# Design review: a helical minibinder against D-ribose pyranase

This site on D-ribose pyranase from Bacteroidota poses a problem of mixed chemistry. Its largely helical surface sets a leucine, a tyrosine and exposed glycine backbone among polar and charged side chains, many of them basic. A binder has to cover the nonpolar parts while compensating any polar groups it takes out of water. All structures and binding effects described here are computed with a model, not measured.

Target sequence: MRTLKYLLTLLLIISCTVACQNKASKTEESLSDSWKLQFKKKLSEYGHRNWILIVDKAFPLQNSAGIITINTHQDLLKVLDYTLSQIDSSSHVKPLIFTDKELNYISKEQVENIGDYRTALLKSIGKYQPQSMLHDSVFVNIDKASKLFQVLVLKTNEVIPYSSVFIQLDCKYWTSKKENDLRKRIDAL

Starting binder, 67 residues: GVAALRAEVNRFLADTNRTEDEYSEMYDLLYFMALDAETADDRAQIIDMMERHVRRNRERRARLAAQ

A model of the two together, with the target as the first chain:
């Protein structure tokens, strides 16, 4: 009887710890999969003129109906690399990348790790020929776009100011040259 | 162009008397040249120079700390 009582108590303790470990592991995996699942769904629905913003932790939550925010709870550069890998593998969109011009002028005295961040960011985005814009100019452009086209905001854990990356989606199978040539043929009629 | 920049970076790194401030100034030059690069290939080459430059300055700091 006493040996069975200790065995049942031990089995209860083992079952509780296993359940806690499984719940914690499943919760972490589910949270990671949740934002990626939502992102993949949006990317399949999005086309040219839609935006995907990958933003620092203090980026404001906006009330516009056209702006959808997902908190990823992850590092900015990890979210960026995943996002770009998904856009690159898509059949329909390519990224036009914008960054805050202010980022380029932050000194190491203001932000100690700024050089490491800027180097890692350029390694991730450099092949896409990113453009720098003043922060307020980027915000104005995104606000205008959100009136007609959805904007997806991926909030990250980044605490470096002006570290956000702004991606406008463009058509992968059509170019400005092809568009202009088409319009010339229409006008020639 | 990029070949001339690479030669300049190589001469910089060959000079064992470079200071921390000089490393920082060369890094900033490389960073803005990477931002202004006209082609993705040129930008990738400048980024490679930046990574090498950062590594060499880390090694320099480690040697000084061992003294």
């Amino acid at each position: 009887m006493r040996t069975l009582k200790y065995l049942l108590t031990l089995l209860l303790i083992i079952s509780c710890t296993v359940a806690c470990q499984n719940k914690a592991s499943k919760t972490e995996e589910s949270l990671s999969d949740s934002w990626k699942l939502q992102f993949k769904k949006k990317l399949s629905e999005y086309g040219h003129r839609n935006w995907i913003l990958i933003v620092d932790k203090a980026f404001p939550l906006q009330n516009s109906a056209g702006i959808i925010t997902i908190n990823t709870h992850q590092d900015l550069l990890k979210v960026l690399d995943y996002t770009l890998s998904q856009i690159d593998s898509s059949s329909h969109v390519k990224p036009l990348i914008f960054t805050d011009k202010e980022l380029n002028y932050i000194s190491k005295e203001q932000v100690e790790n700024i050089g490491d961040y800027r180097t890692a960011l350029l390694k991730s985005i450099g092949k896409y020929q990113p453009q720098s814009m003043l922060h307020d100019s980027v915000f104005v452009n995104i606000d205008k776009a959100s009136k007609l086209f959805q904007v997806l905001v991926l909030k990250t854990n980044e605490v470096i100011p002006y570290s956000s990356v702004f991606i406008q989606l463009d058509c992968k199978y059509w170019t400005s040259k092809k568009e202009n040539d088409l319009r010339k043929r229409i006008d020639a009629l | 162009g990029v070949a001339a920049l690479r030669a300049e970076v190589n001469r910089f790194l060959a000079d064992t008397n470079r200071t921390e401030d000089e490393y920082s100034e060369m890094y900033d030059l490389l960073y803005f040249m990477a931002l202004d690069a006209e082609t993705a290939d040129d930008r990738a080459q400048i980024i490679d120079m930046m990574e090498r430059h950062v590594r060499r300055n880390r090694e320099r700091r480690a040697r000084l700390a061992a003294q």

The binder meets the target with its second and third helices. Each design makes one edit to the reference, meaning the best binder so far, which is initially the starting sequence.

## Helix 2 contacts and the start of helix 3

Consider Y27F, which removes the hydroxyl from a helix 2 tyrosine that lies against target G115 and hydrogen bonds to that glycine's backbone and to target T119. Relative to the reference, predicted affinity is neither clearly raised nor lowered, and the edit is not kept. F27 rests against target G115 and R118. Elsewhere, binder M50 reaches target L122, and binder D28 loses its salt bridge to target R118. The tyrosine's hydrogen bonds appear to bring little net benefit.

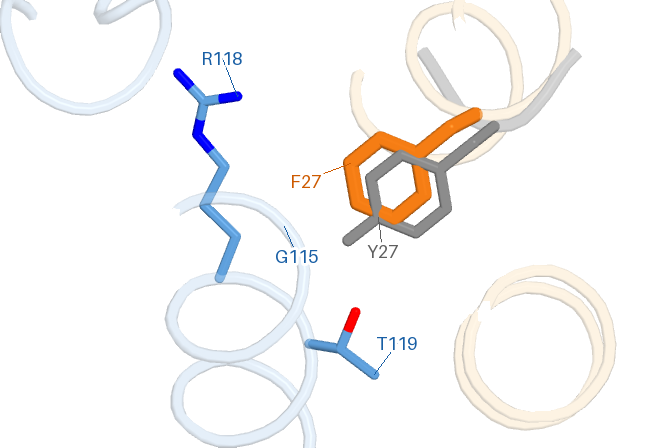
Y27F beside target G115, R118 and T119, with the old side chain in gray, the new one in orange and target residues in blue. In every panel, a dashed line is a polar contact in that particular model; the text goes by what most predictions agree on, which may be fewer bonds.

L35F puts an aromatic ring in place of a helix 2 leucine that sits against target N104 and L122. The bottom line is poorer predicted binding, so L35 stays. The model cannot place this variant reliably, which leaves its contacts unknown. A larger, more rigid side chain may fit badly in the space that leucine fills.

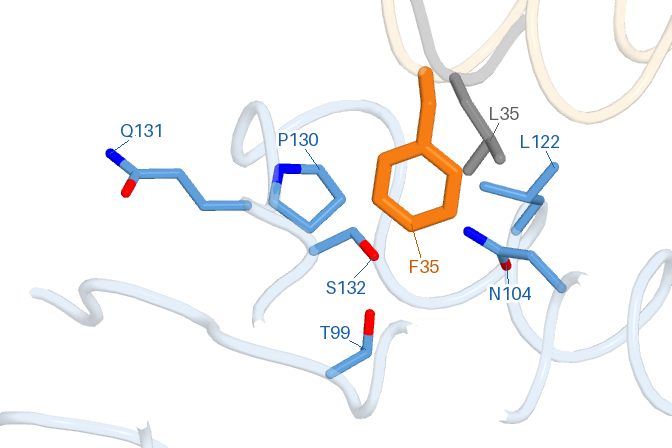
L35F with target residues including N104, L122, P130 and S132.

L35K replaces the same leucine, and its contacts with target N104 and L122, with a flexible, positively charged side chain. Under this edit, predicted affinity moves downward, and the reference stands. No dependable binding geometry emerges. Lysine would plausibly pay to bury its charge beside target L122, so both the shape and the nonpolar character of leucine seem to matter.

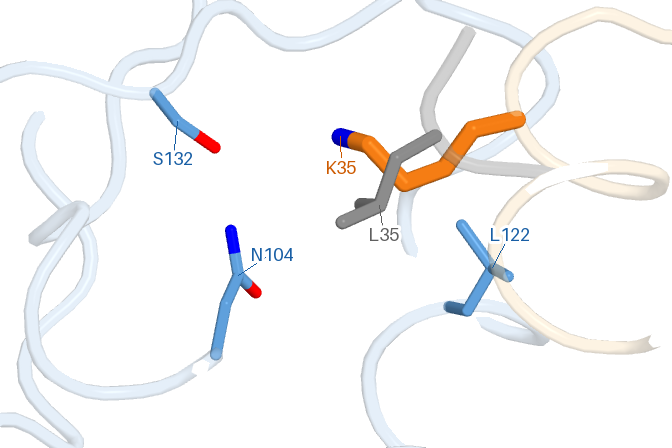
L35K with target N104, L122 and S132.

Consider D41E, which lengthens an acidic side chain early in helix 3 that has no stable contact with the target. Computed affinity is about level with the reference, and D41 is retained. E41 finds no steady partner either, while target L122 gains contact with binder M50 and loses it with binder L35. Keeping the same charge outside the contact surface probably changes little.

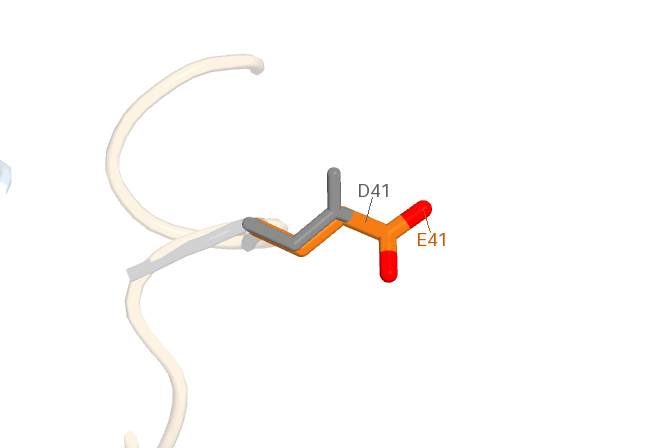
D41E, with no target residue near enough to be drawn.

## Helix 2 and the loop that follows

Y31P alters a helix 2 tyrosine that hydrogen bonds to target N104 and nestles among target N104, R118 and L122. The result is weaker predicted binding, and the edit is dropped. The modelled placement of the binder becomes uncertain. Proline removes the ring and hydroxyl and also tends to break helices, so lost contacts and a distorted backbone are both possible causes.

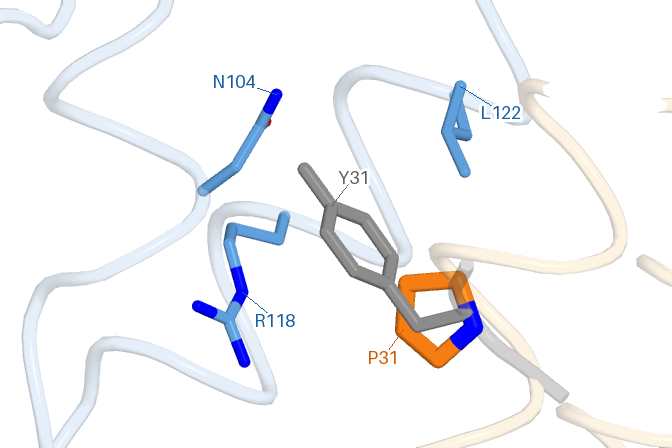
Y31P overlaid on the reference pose, with target N104, R118 and L122.

E38L swaps a glutamate in the binder's loop, which only grazes target Q129, for a nonpolar residue. With this edit, expected affinity falls, so E38 remains. The variant has no reliable pose, and so faint an original contact does not explain the loss. The loop may need a polar residue, or its negative charge may complement the basic site at a distance.

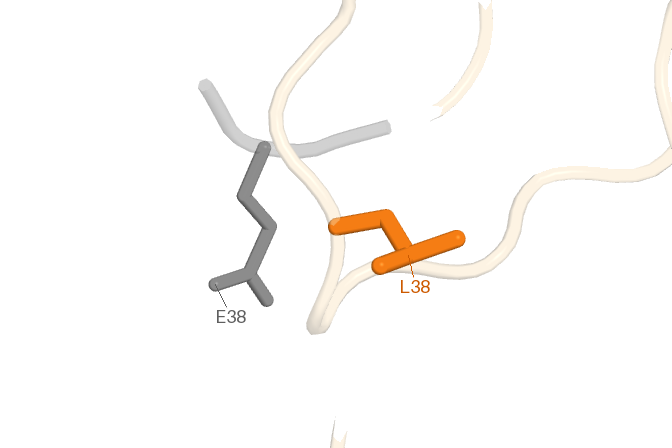
E38L overlaid on the reference pose, with no target residue close enough to show.

Consider D28L, at the helix 2 aspartate that forms a salt bridge with target R118. Relative to the reference, predicted affinity is lowered, and the edit is set aside. The new contacts cannot be assigned with confidence. Losing the bridge is an incomplete explanation, because Y27F loses it at no evident cost. Removing negative charge or placing leucine among charged neighbours may matter more.

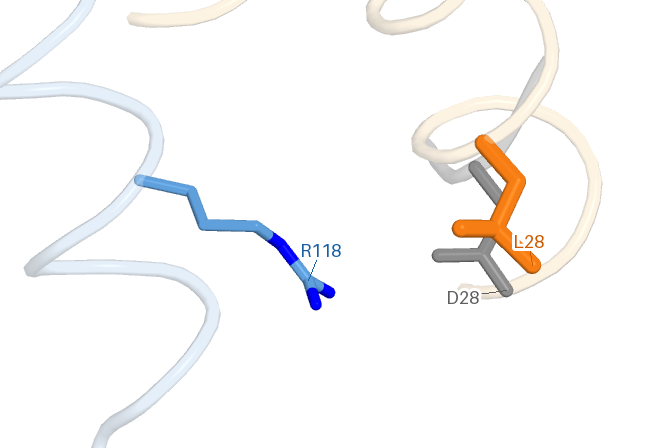
D28L with target R118.

Y27E trades the tyrosine that covers target G115, and hydrogen bonds to its backbone and to target T119, for an acid. On balance, predicted binding is essentially unaffected, and Y27 stays. E27 only brushes target K108, G115 and D116, but binder D28 gains a salt bridge to target K108 and binder M50 meets target L122. These gains may offset the missing ring. Taken with Y27F, the result suggests a tolerant position.

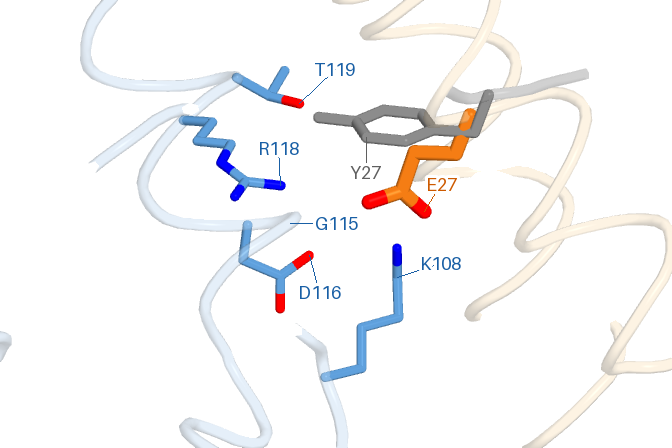
Y27E with target K108, G115, D116, R118 and T119.

## The contact face of helix 3

E51W puts a bulky indole where a helix 3 glutamate lies along target K123 and pairs with its charge. Under this edit, modelled affinity moves downward, and E51 is kept. The complex takes no well-defined arrangement. Tryptophan cannot replace the salt bridge, and its size may also crowd the facing target helix.

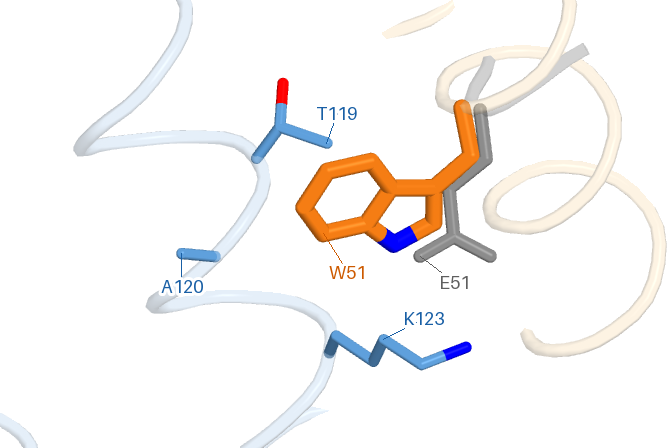
E51W with target T119, A120 and K123.

Consider R43Y, at a helix 3 arginine that touches target G126 and Q129 and hydrogen bonds to the G126 backbone. Predicted affinity is lower than that of the reference, which is retained. Where the tyrosine would sit is unresolved. Arginine is well suited to reaching the exposed carbonyls at the end of a helix, and a stiffer tyrosine probably cannot reproduce that geometry.

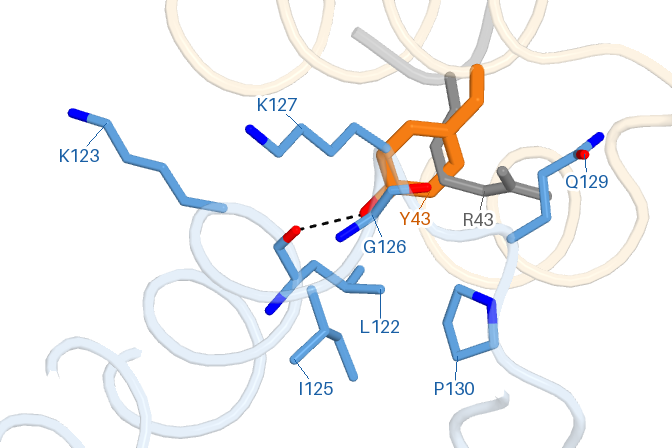
R43Y with target residues including G126, K127 and Q129.

I47V trims one carbon from a helix 3 isoleucine seated against target L122 and K123. The bottom line is improved predicted binding, and this design becomes the reference. V47 keeps both contacts, and binder M50 now touches target L122. That added contact also appears in designs with unchanged predictions, so it is unlikely to explain the gain alone. The smaller side chain may let the helices settle together more comfortably.

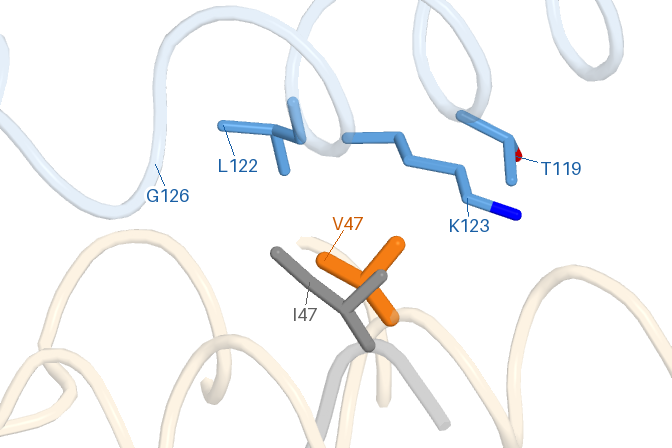
I47V with target T119, L122, K123 and G126.

## Helix 2 opposite target L122

L35P, made with V47 in place, substitutes proline for the leucine that contacts target N104 and L122. Under this edit, predicted affinity drops sharply, and L35 is retained. The model offers no trustworthy pose. As with phenylalanine and lysine, leucine's fit is presumably lost, and proline may also disrupt the backbone of helix 2.

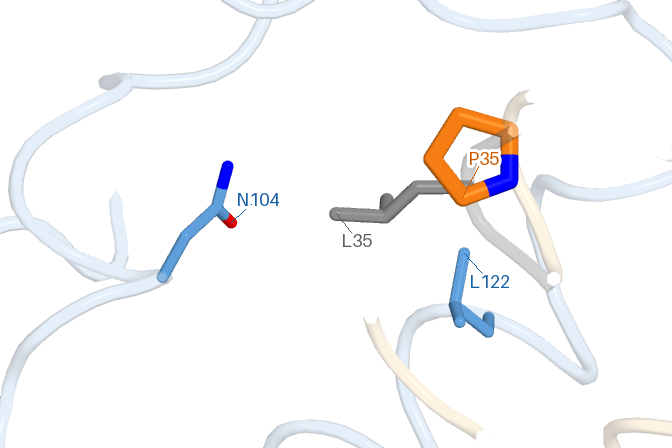
L35P superimposed on the reference pose, with target N104 and L122.

Consider A34E, which adds length and charge at a helix 2 alanine in marginal contact with target L122. Relative to the reference, computed affinity is greatly lowered, and the edit is rejected. No convincing bound arrangement is found. A likely reading is that glutamate lacks room or hydration beside the target leucine, so even a lightly contacting position can be tightly constrained.

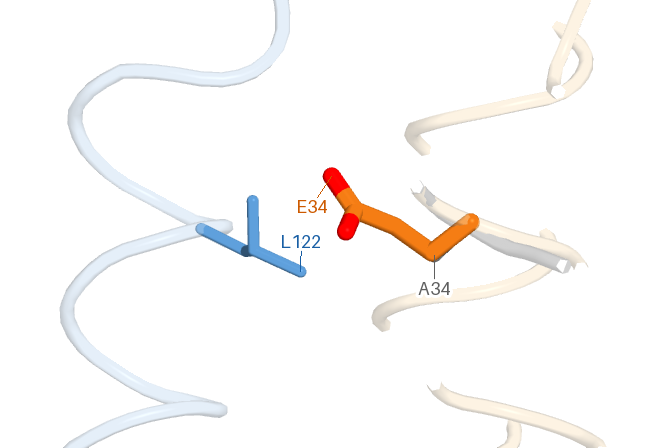
A34E superimposed on the reference pose, with target L122.

## The edges of the interface

S24D places a carboxylate on helix 2, where serine only just reaches target K108. The outcome is stronger predicted binding, and I47V+S24D becomes the reference. D24 lies against target K108 and forms a salt bridge with it, which probably accounts for the gain. Binder R61 also ends up near that lysine, but any repulsion between the two positive charges is apparently outweighed.

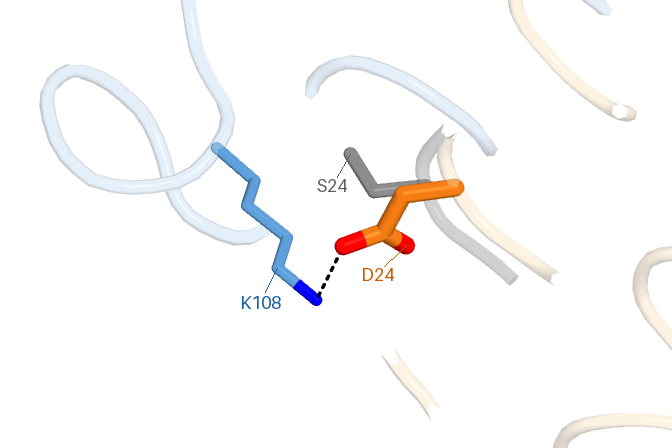
S24D with target K108.

V54L extends a helix 3 valine that makes only glancing contact with target D116 and T119. Under this edit, predicted affinity moves far upward, and the reference becomes I47V+S24D+V54L. L54 rests on target G115, while binder M50 gives up its contact with target L122. Glycine leaves a shallow opening on a helix surface, and leucine plausibly has the reach to cover it where valine falls short.

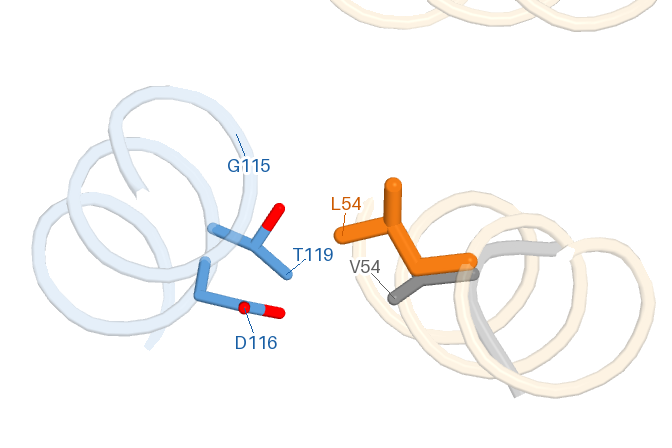
V54L with target G115, D116 and T119.

Consider E38D, which shortens the binder's loop glutamate that skims target Q129. Predicted affinity stays about where it is, so the reference keeps E38. D38 makes the same faint contact. Set beside E38L, this suggests that charge or polarity matters more here than side-chain length.

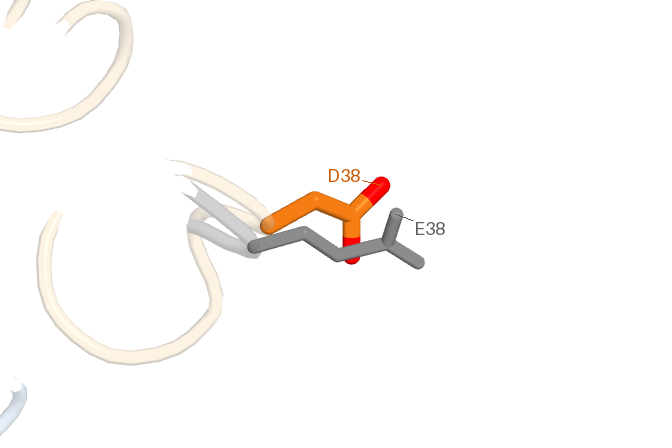
E38D, with no target residue within drawing distance.

E20W replaces a glutamate near the start of helix 2 that forms a salt bridge with target K108 in the current reference. The bottom line is poorer predicted binding, and the edit is not carried forward. W20 makes no lasting contact with the target, so the design seems to surrender a charge pair without gaining any packing.

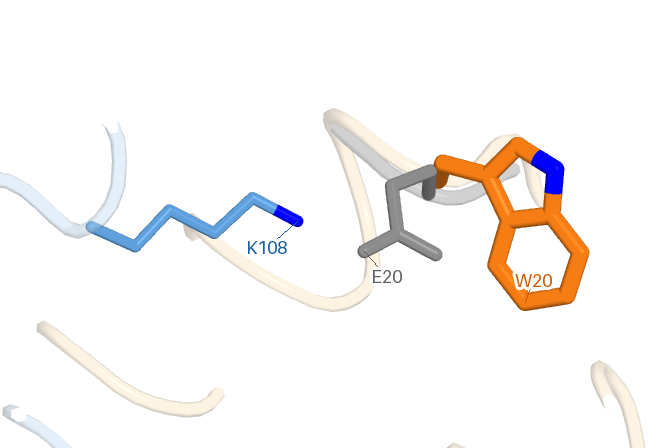
E20W with target K108.

## The interface as a whole

The best design overall is I47V+S24D+V54L. It is predicted to bind far better than the starting binder, and its interface is modelled with confidence.

Final sequence: GVAALRAEVNRFLADTNRTEDEYDEMYDLLYFMALDAETADDRAQIVDMMERHLRRNRERRARLAAQ

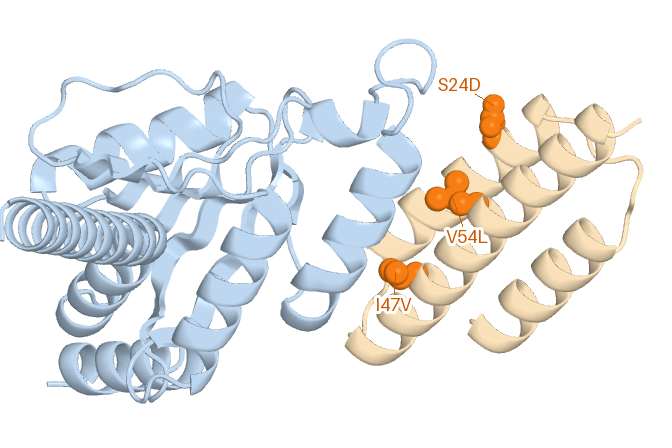
The whole final complex, with the target in pale blue, the binder in pale orange and side chains that differ from the start as orange spheres.

The predictions favor a closely fitted, largely nonpolar centre. On helix 2, binder Y31 and L35 cover target N104 and L122, with binder F32 against target N104 and Y105. Leucine is preferred to every alternative tried at binder position 35, and alanine to glutamate at position 34. On helix 3, the preference is for a compact valine at position 47, against target L122 and K123, and a longer leucine at position 54, over target G115. Binder A40 and M50 touch target K127 and T119 respectively, though like F32 they are untested.

Around that centre, the predictions favor acids facing the target's lysines: binder E20 and D24 at target K108, and binder E51 at target K123. Arginine suits binder position 43, where it meets the backbone of target G126. Binder R58 also pairs with target D116 in the final model, although no edit tests its value. Acids fare better than leucine at binder positions 28 and 38, even though neither has a firm contact in the final complex. Positions 27 and 41 tolerate the substitutions tried.

For predicted affinity, the changes to avoid on the binder are proline in helix 2, charged side chains at positions 34 and 35, an aromatic ring at position 35, and aromatic or nonpolar replacements for the charged residues bordering the centre.